Engineer: The target is a PIN domain protein from Leptospira: MVKLWVLDCSLAAASFLPDEKSPKADQFLQSIGKTVRAVVPSLWWYEFNNVLLVSKRRKRLTGPQSKQIVSIFESLPIEFDINLSFEVFRHIQELAVNYELSSYDASYLELCIRKGAGLATLDEKVSAVAKKLKIEVFK

The starting minibinder is: DFLFRALKILARLILNLGGIELNEENRDEIYERARRAMRRKVGFDDEEEFRRMFERFAREYAAE

This is the structural model for those sequences.
Amino acid sequence: MVKLWVLDCSLAAASFLPDEKSPKADQFLQSIGKTVRAVVPSLWWYEFNNVLLVSKRRKRLTGPQSKQIVSIFESLPIEFDINLSFEVFRHIQELAVNYELSSYDASYLELCIRKGAGLATLDEKVSAVAKKLKIEVFK
Amino acid sequence: DFLFRALKILARLILNLGGIELNEENRDEIYERARRAMRRKVGFDDEEEFRRMFERFAREYAAE
Repeated sequence: MVKLWVLDCSLAAASFLPDEKSPKADQFLQSIGKTVRAVVPSLWWYEFNNVLLVSKRRKRLTGPQSKQIVSIFESLPIEFDINLSFEVFRHIQELAVNYELSSYDASYLELCIRKGAGLATLDEKVSAVAKKLKIEVFK
Repeated sequence: DFLFRALKILARLILNLGGIELNEENRDEIYERARRAMRRKVGFDDEEEFRRMFERFAREYAAE
């Protein structure tokens, strides 16, 4: 049975940065196409691009490694949410205020709710809020 | 370690999208498809090192 998961940038990054190890992140990415469908909010693209940029500037990645990471993710069947409405805007804002989250973190939770999806994250604060909202957290 | 992580992701994707499990009957086929994916997506073309990494992947897969 395939389940839909919202993929947090922190978990995606952990599989490739050489100074990070996460069996959870590795297992998630290796399950795509079997038990996992992955979806991301539109902000994920800017967030992930920035992670690669900062990592390269701090010498955690080489230029070639950054390009290789992008090529690998391009091959993954990651679904993209492009819902840009004030209904989504207001719901994100509500979640951010109610749970003291950034709008970025709230956008991941909003997507989980709207899609009936679980959450795949390494962020403990976001994970805790997901559990309060009865959103399954990838283990 | 980067290259091995990349191999695992790409090889798993091949198996997953095909709805198949790695076994002795399809091992050679999966080897060649994963080798091609590593060449195309990662630019990695060292056959001896690829063989060692794939053997490691296959052992880890069997142990699950």

Analyst: Every structure and binding outcome here is computed, not measured.

Engineer: What does Lys8Gln/Leu13Phe do? Binder Lys8 grazes target Gln30, and Leu13 rests against target Leu76 and Pro77.

Analyst: Predicted affinity is lower. Phe13 adds target Ile32, but binder Arg5 loses several contacts, including its salt bridge to target Asp26. The bulkier ring may shift the first helix.

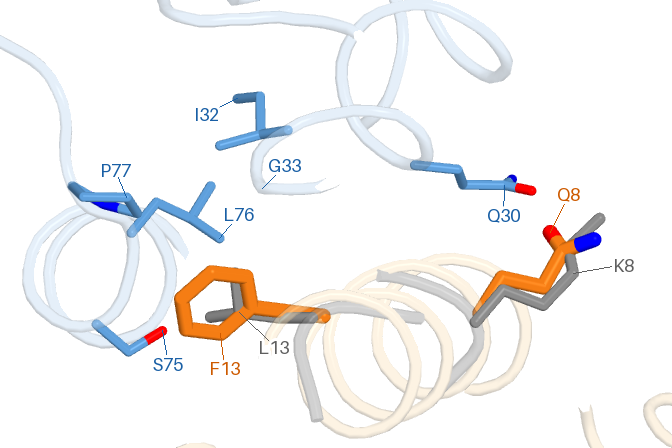
Leu13Phe and Lys8Gln near target Gln30, Leu76 and Pro77, with old side chains gray, new ones orange and target residues blue. Dashes in these pictures mark polar contacts in a single prediction; a bond that most other predictions lack is treated as absent in the text.

Engineer: And Arg5Lys/Val42Ser? Arg5 hydrogen-bonds to the target backbone at Ala14, Ser15 and Glu20 and pairs with Asp26. Val42 lies against target Gln68 and Ile72.

Analyst: This candidate has lower predicted affinity. Lys5 keeps the salt bridge but bonds to the backbone only at Ser15, and Ser42 leaves Ile72. Both losses probably matter.

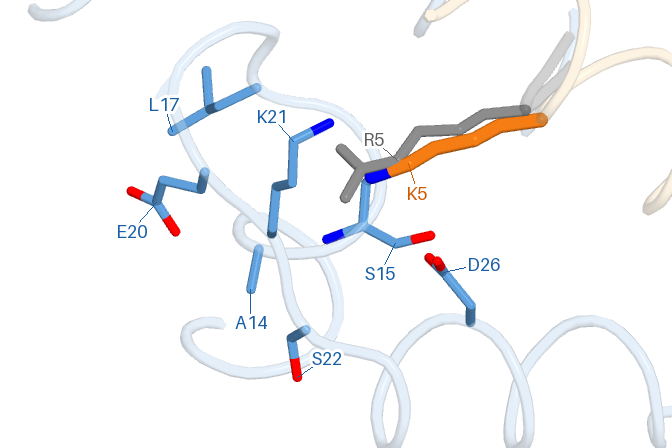
Arg5Lys beside target Ala14, Ser15, Glu20 and Asp26.

Engineer: What about Phe2Leu/Val42Ile? Phe2 sits on target Gln68 and Ile69, and Val42 also makes a backbone hydrogen bond to Gln68.

Analyst: Modelled affinity drops. Leu2 touches more target residues, adding Phe16 and Gln65, but Ile42 lacks that hydrogen bond and Arg5 loses Ala14 and Asp26. Extra packing apparently cannot replace them.

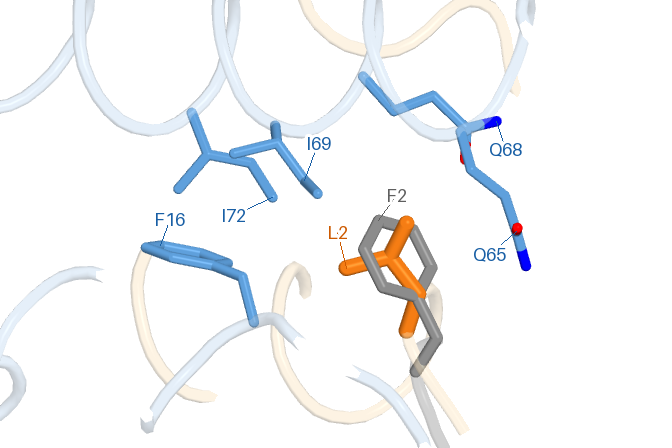
Phe2Leu among target Phe16, Gln65, Gln68 and Ile69.

Engineer: Take Arg12Met/Glu21Asp. Arg12 leans on target Gln30, and Glu21, in a binder loop, forms a salt bridge with target Lys34.

Analyst: Predicted affinity is about the same, so the parent sequence stays. Met12 still meets Gln30, while the shorter Asp21 hardly reaches Lys34. Neither Arg12's charge nor that bridge seems essential.

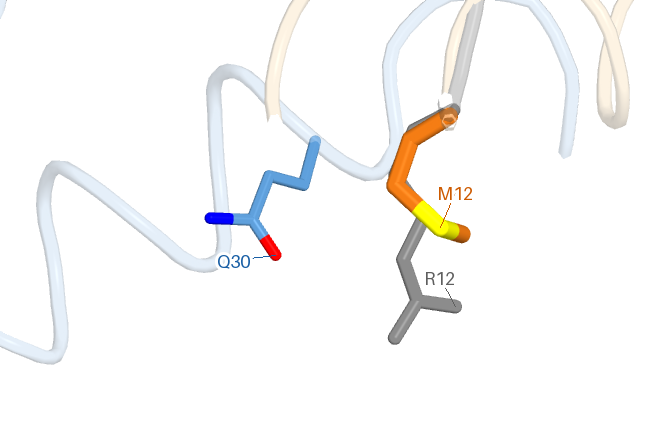
Arg12Met next to target Gln30.

Engineer: How does Ile9Thr/Leu13Glu fare? Ile9 contacts target Phe16 and Leu29, and Leu13 covers Leu76 and Pro77.

Analyst: Much lower affinity is predicted, and no reliable binding position emerges. Putting polar and charged groups against this hydrophobic patch probably costs hydration with little in return.

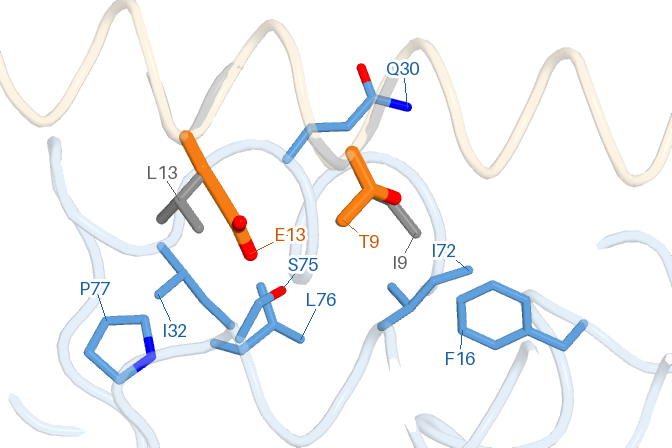
Leu13Glu and Ile9Thr laid onto the parent's pose, near target Phe16, Leu76 and Pro77.

Engineer: What of Asp1Phe/Phe2Val? Asp1 has no lasting target contact, and Phe2 lies on Gln68 and Ile69.

Analyst: Computed affinity is lower. Phe1 finds target Pro18, but Val2 only brushes the surface, and Arg5 loses Ala14 and Asp26. Valine is likely too short to fill the ring's place.

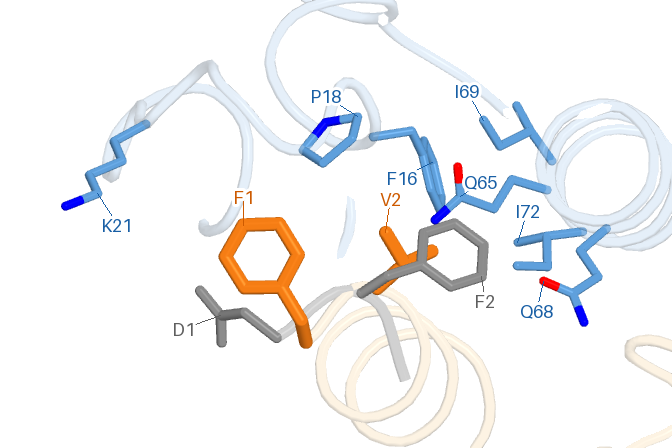
Phe2Val and Asp1Phe near target Pro18, Gln68 and Ile69.

Engineer: And Ile9Val/Lys41Arg? Ile9 touches Phe16 and Leu29. Lys41, on the binder's second helix, rests on target Ser75 and hydrogen-bonds through its backbone to target Ser71.

Analyst: Predicted affinity is higher, and this becomes the parent sequence. Val9 keeps both partners. Arg41 adds packing and another hydrogen bond at Ser71, plus a salt bridge to target Glu74. Arginine's extra hydrogen-bond donors may help, though neither change appears alone.

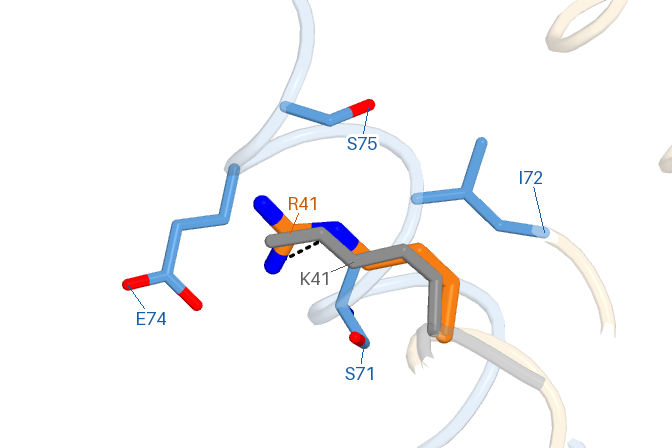
Lys41Arg beside target Ser71, Glu74 and Ser75.

Engineer: What does Phe2Met/Leu3Tyr do? Phe2 now touches target Phe16, Gln68 and Ile69, while Leu3 has no consistent partner.

Analyst: It lowers predicted affinity. Met2 trades Phe16 for Gln65, and Tyr3 only skims Gln68. Flexible methionine may fit less snugly than the ring.

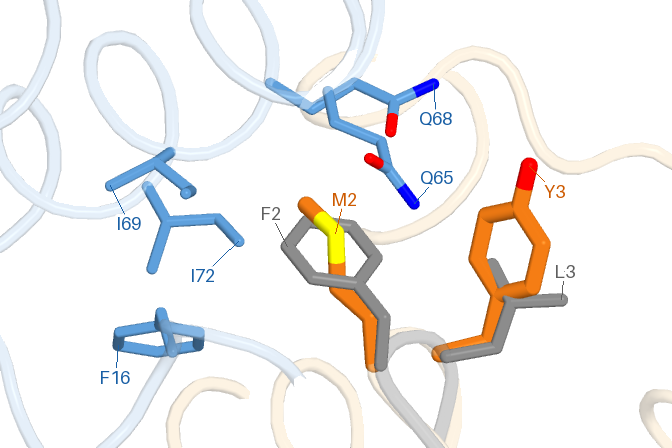
Phe2Met and Leu3Tyr near target Phe16, Gln65 and Gln68.

Engineer: Consider Phe2Tyr/Arg5Val. Phe2 has those same partners, and Arg5 here bonds to the target backbone at Ser15, Leu17 and Glu20.

Analyst: Modelled affinity falls sharply. Tyr2 gains a hydrogen bond to Gln68, but Val5 merely rests on Ser15 and Phe16, and binder Val9 leaves Phe16. Valine's side chain cannot hydrogen-bond, which is probably the main cost.

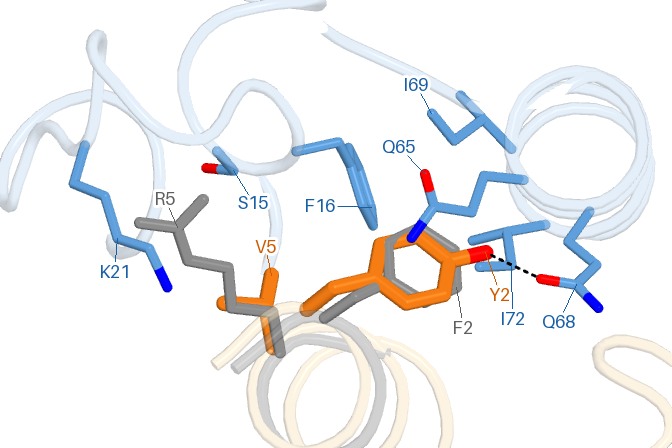
Phe2Tyr and Arg5Val near target Ser15, Phe16 and Gln68.

Engineer: What about Ala6Thr/Val42Ala? Ala6 lightly touches target Phe16 and Ile72, and Val42 lies against Gln68 and Ile72.

Analyst: The prediction is far lower affinity. Thr6 meets Ile72, but Ala42 keeps only its backbone hydrogen bond, and Val9 loses both partners. Trimming position 42 may loosen the whole hydrophobic interface.

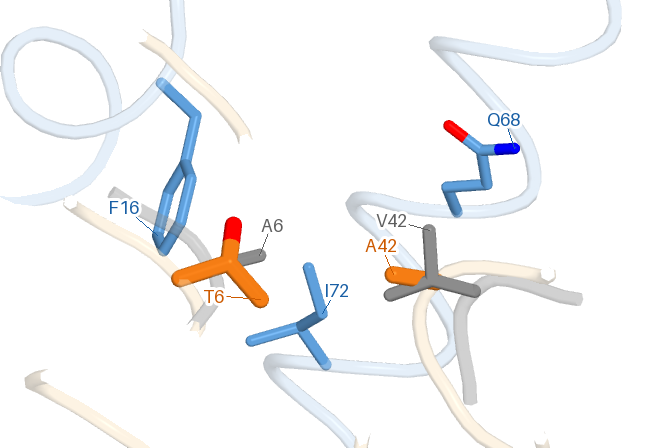
Val42Ala and Ala6Thr near target Phe16, Gln68 and Ile72.

Engineer: And Lys8Leu/Leu10Ile? Lys8 grazes target Gln30, and Leu10 just reaches Ile72 and Ser75.

Analyst: Predicted affinity goes down. Leu8 settles on Gln30 and Leu13 adds Ile32, but Ile10 has no stable contact and Val9 leaves Leu29. Gains at the edge seem not to offset losses in the middle.

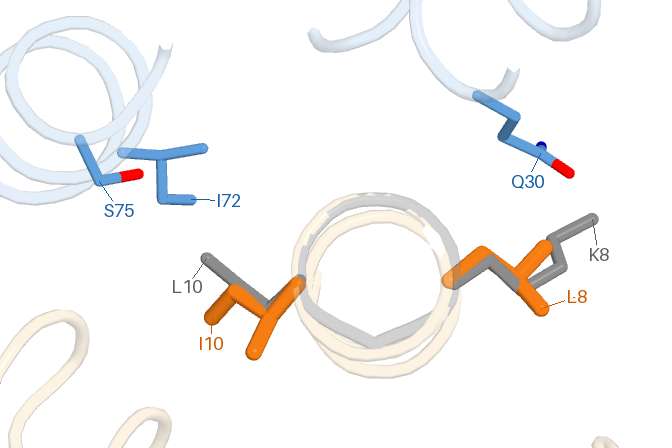
Lys8Leu and Leu10Ile near target Gln30, Ile72 and Ser75.

Engineer: How about Lys8Phe/Glu21Gln? Lys8 is marginally on Gln30, and Glu21 pairs with target Lys34.

Analyst: Computed affinity is much lower. Phe8 lies on Gln30, but neutral Gln21 lets go of Lys34, Val9 loses Leu29, and Arg41 loses Glu74. Since Asp21 is tolerated without a salt bridge, the lost negative charge or the bulky ring may matter more than the bridge itself.

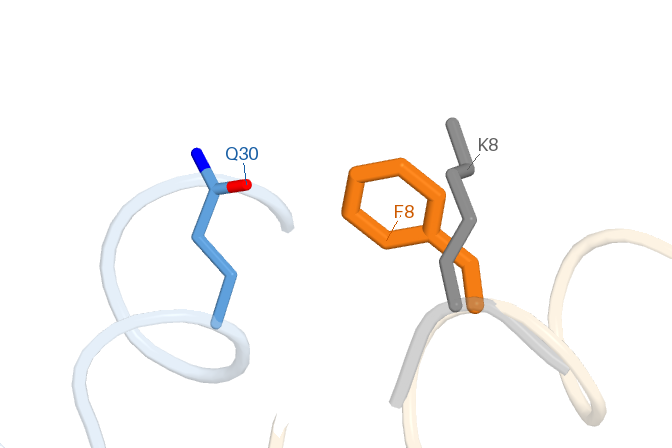
Lys8Phe beside target Gln30.

Engineer: Take Arg5Glu/Val9Leu. Arg5 bonds to the target backbone around Ser15, and Val9 contacts Phe16 and Leu29.

Analyst: Predicted affinity is far lower, with no dependable bound arrangement. Glutamate would face backbone carbonyls and acidic Asp26, so repulsion is plausible. Leu9's share is unknown.

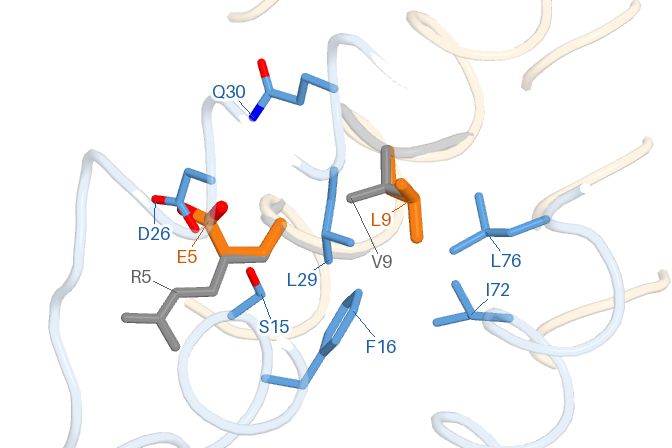
Arg5Glu and Val9Leu laid onto the parent's pose, near target Ser15, Phe16, Asp26 and Leu29.

Engineer: What does Phe2Leu/Glu21Asp give? Phe2 touches target Phe16, Gln68 and Ile69, and Glu21 pairs with Lys34.

Analyst: It gives lower predicted affinity. Leu2 keeps those partners and adds Gln65, while Asp21 scarcely reaches Lys34. Asp21's earlier showing casts suspicion on the lost ring, though Leu2's contacts don't explain the drop.

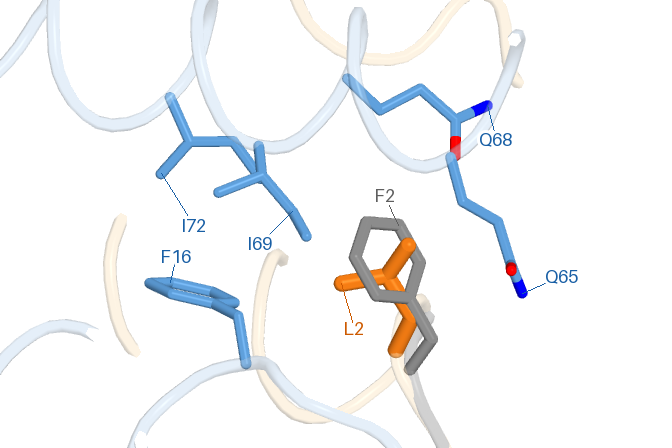
Phe2Leu among target Phe16, Gln65, Gln68 and Ile69.

Engineer: And Ala6Lys/Arg41Phe? Ala6 sits close to target Phe16 and Ile72, while Arg41 engages Ser71, Glu74 and Ser75.

Analyst: Modelled affinity plunges, and the binder's placement is uncertain. Lys6 would likely bury a charge among hydrophobic residues, and Phe41 cannot make arginine's polar bonds.

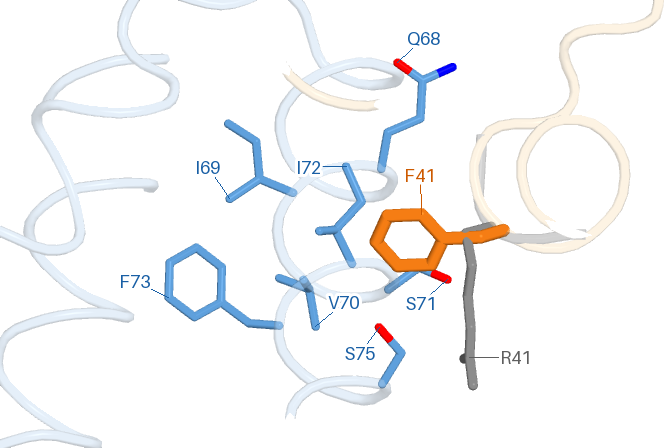
Arg41Phe laid onto the parent's pose, near target Ser71, Ile72 and Ser75.

Engineer: What about Leu3Tyr/Ala6Met? Leu3 has no regular target contact, and Ala6 only brushes Phe16 and Ile72.

Analyst: Higher affinity is predicted, so both changes are kept. Met6 spans target Phe16, Gln68, Ile69 and Ile72, Tyr3 rests on and hydrogen-bonds to Gln68, and binder Leu10 settles on Ile72. Phe2 gives up Phe16, and Arg41 loses its Glu74 bridge. Methionine probably fills space that alanine leaves empty, though Tyr3 may contribute too.

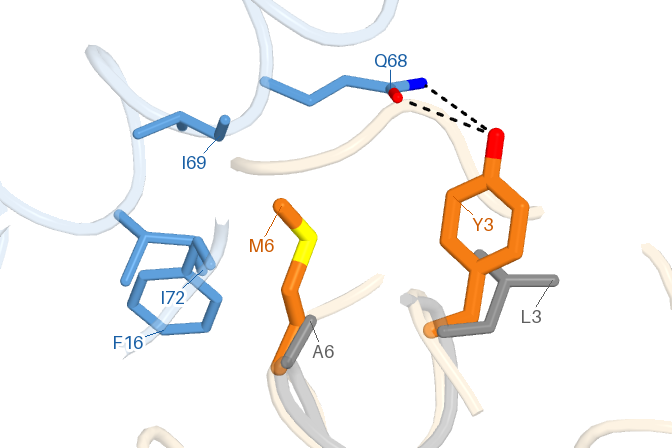
Ala6Met and Leu3Tyr against target Phe16, Gln68, Ile69 and Ile72.

Engineer: Which design is best overall?

Analyst: The one carrying Leu3Tyr/Ala6Met/Ile9Val/Lys41Arg, with a confidently modelled interface and higher predicted affinity than the start: DFYFRMLKVLARLILNLGGIELNEENRDEIYERARRAMRRRVGFDDEEEFRRMFERFAREYAAE

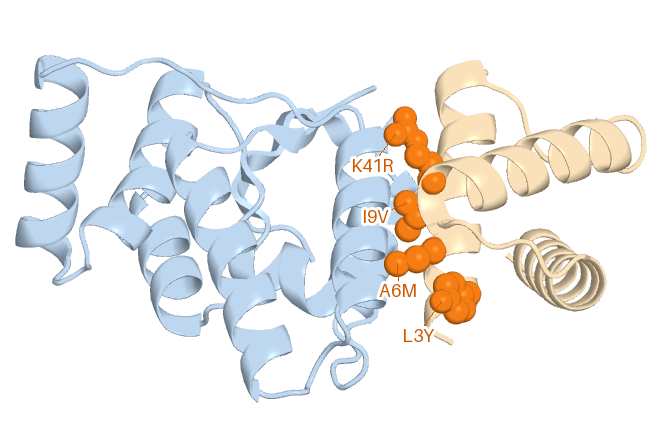
The final complex, with the target pale blue, the binder pale orange and side chains that differ from the start as orange spheres.

Engineer: What does this target want from a binder?

Analyst: The predictions favor a hydrophobic face on the first helix: Phe2, Met6, Val9, Leu10 and Leu13, covering target Phe16, Leu29, Ile69, Ile72, Leu76 and Pro77. On the second helix, they favor valine at 42 against Gln68 and Ile72.

Around that core, they favor Arg5 bonding to the target backbone near Ser15, Arg41 by Ser71, Tyr3 on Gln68 and an acidic residue at 21 near Lys34. Position 12 appears tolerant.

Because changes come in pairs, individual effects are inferred, but the predictions argue against replacing Phe2 or Arg5, shrinking Val42, putting large hydrophobic residues at 8, or placing charges at 6 or 13.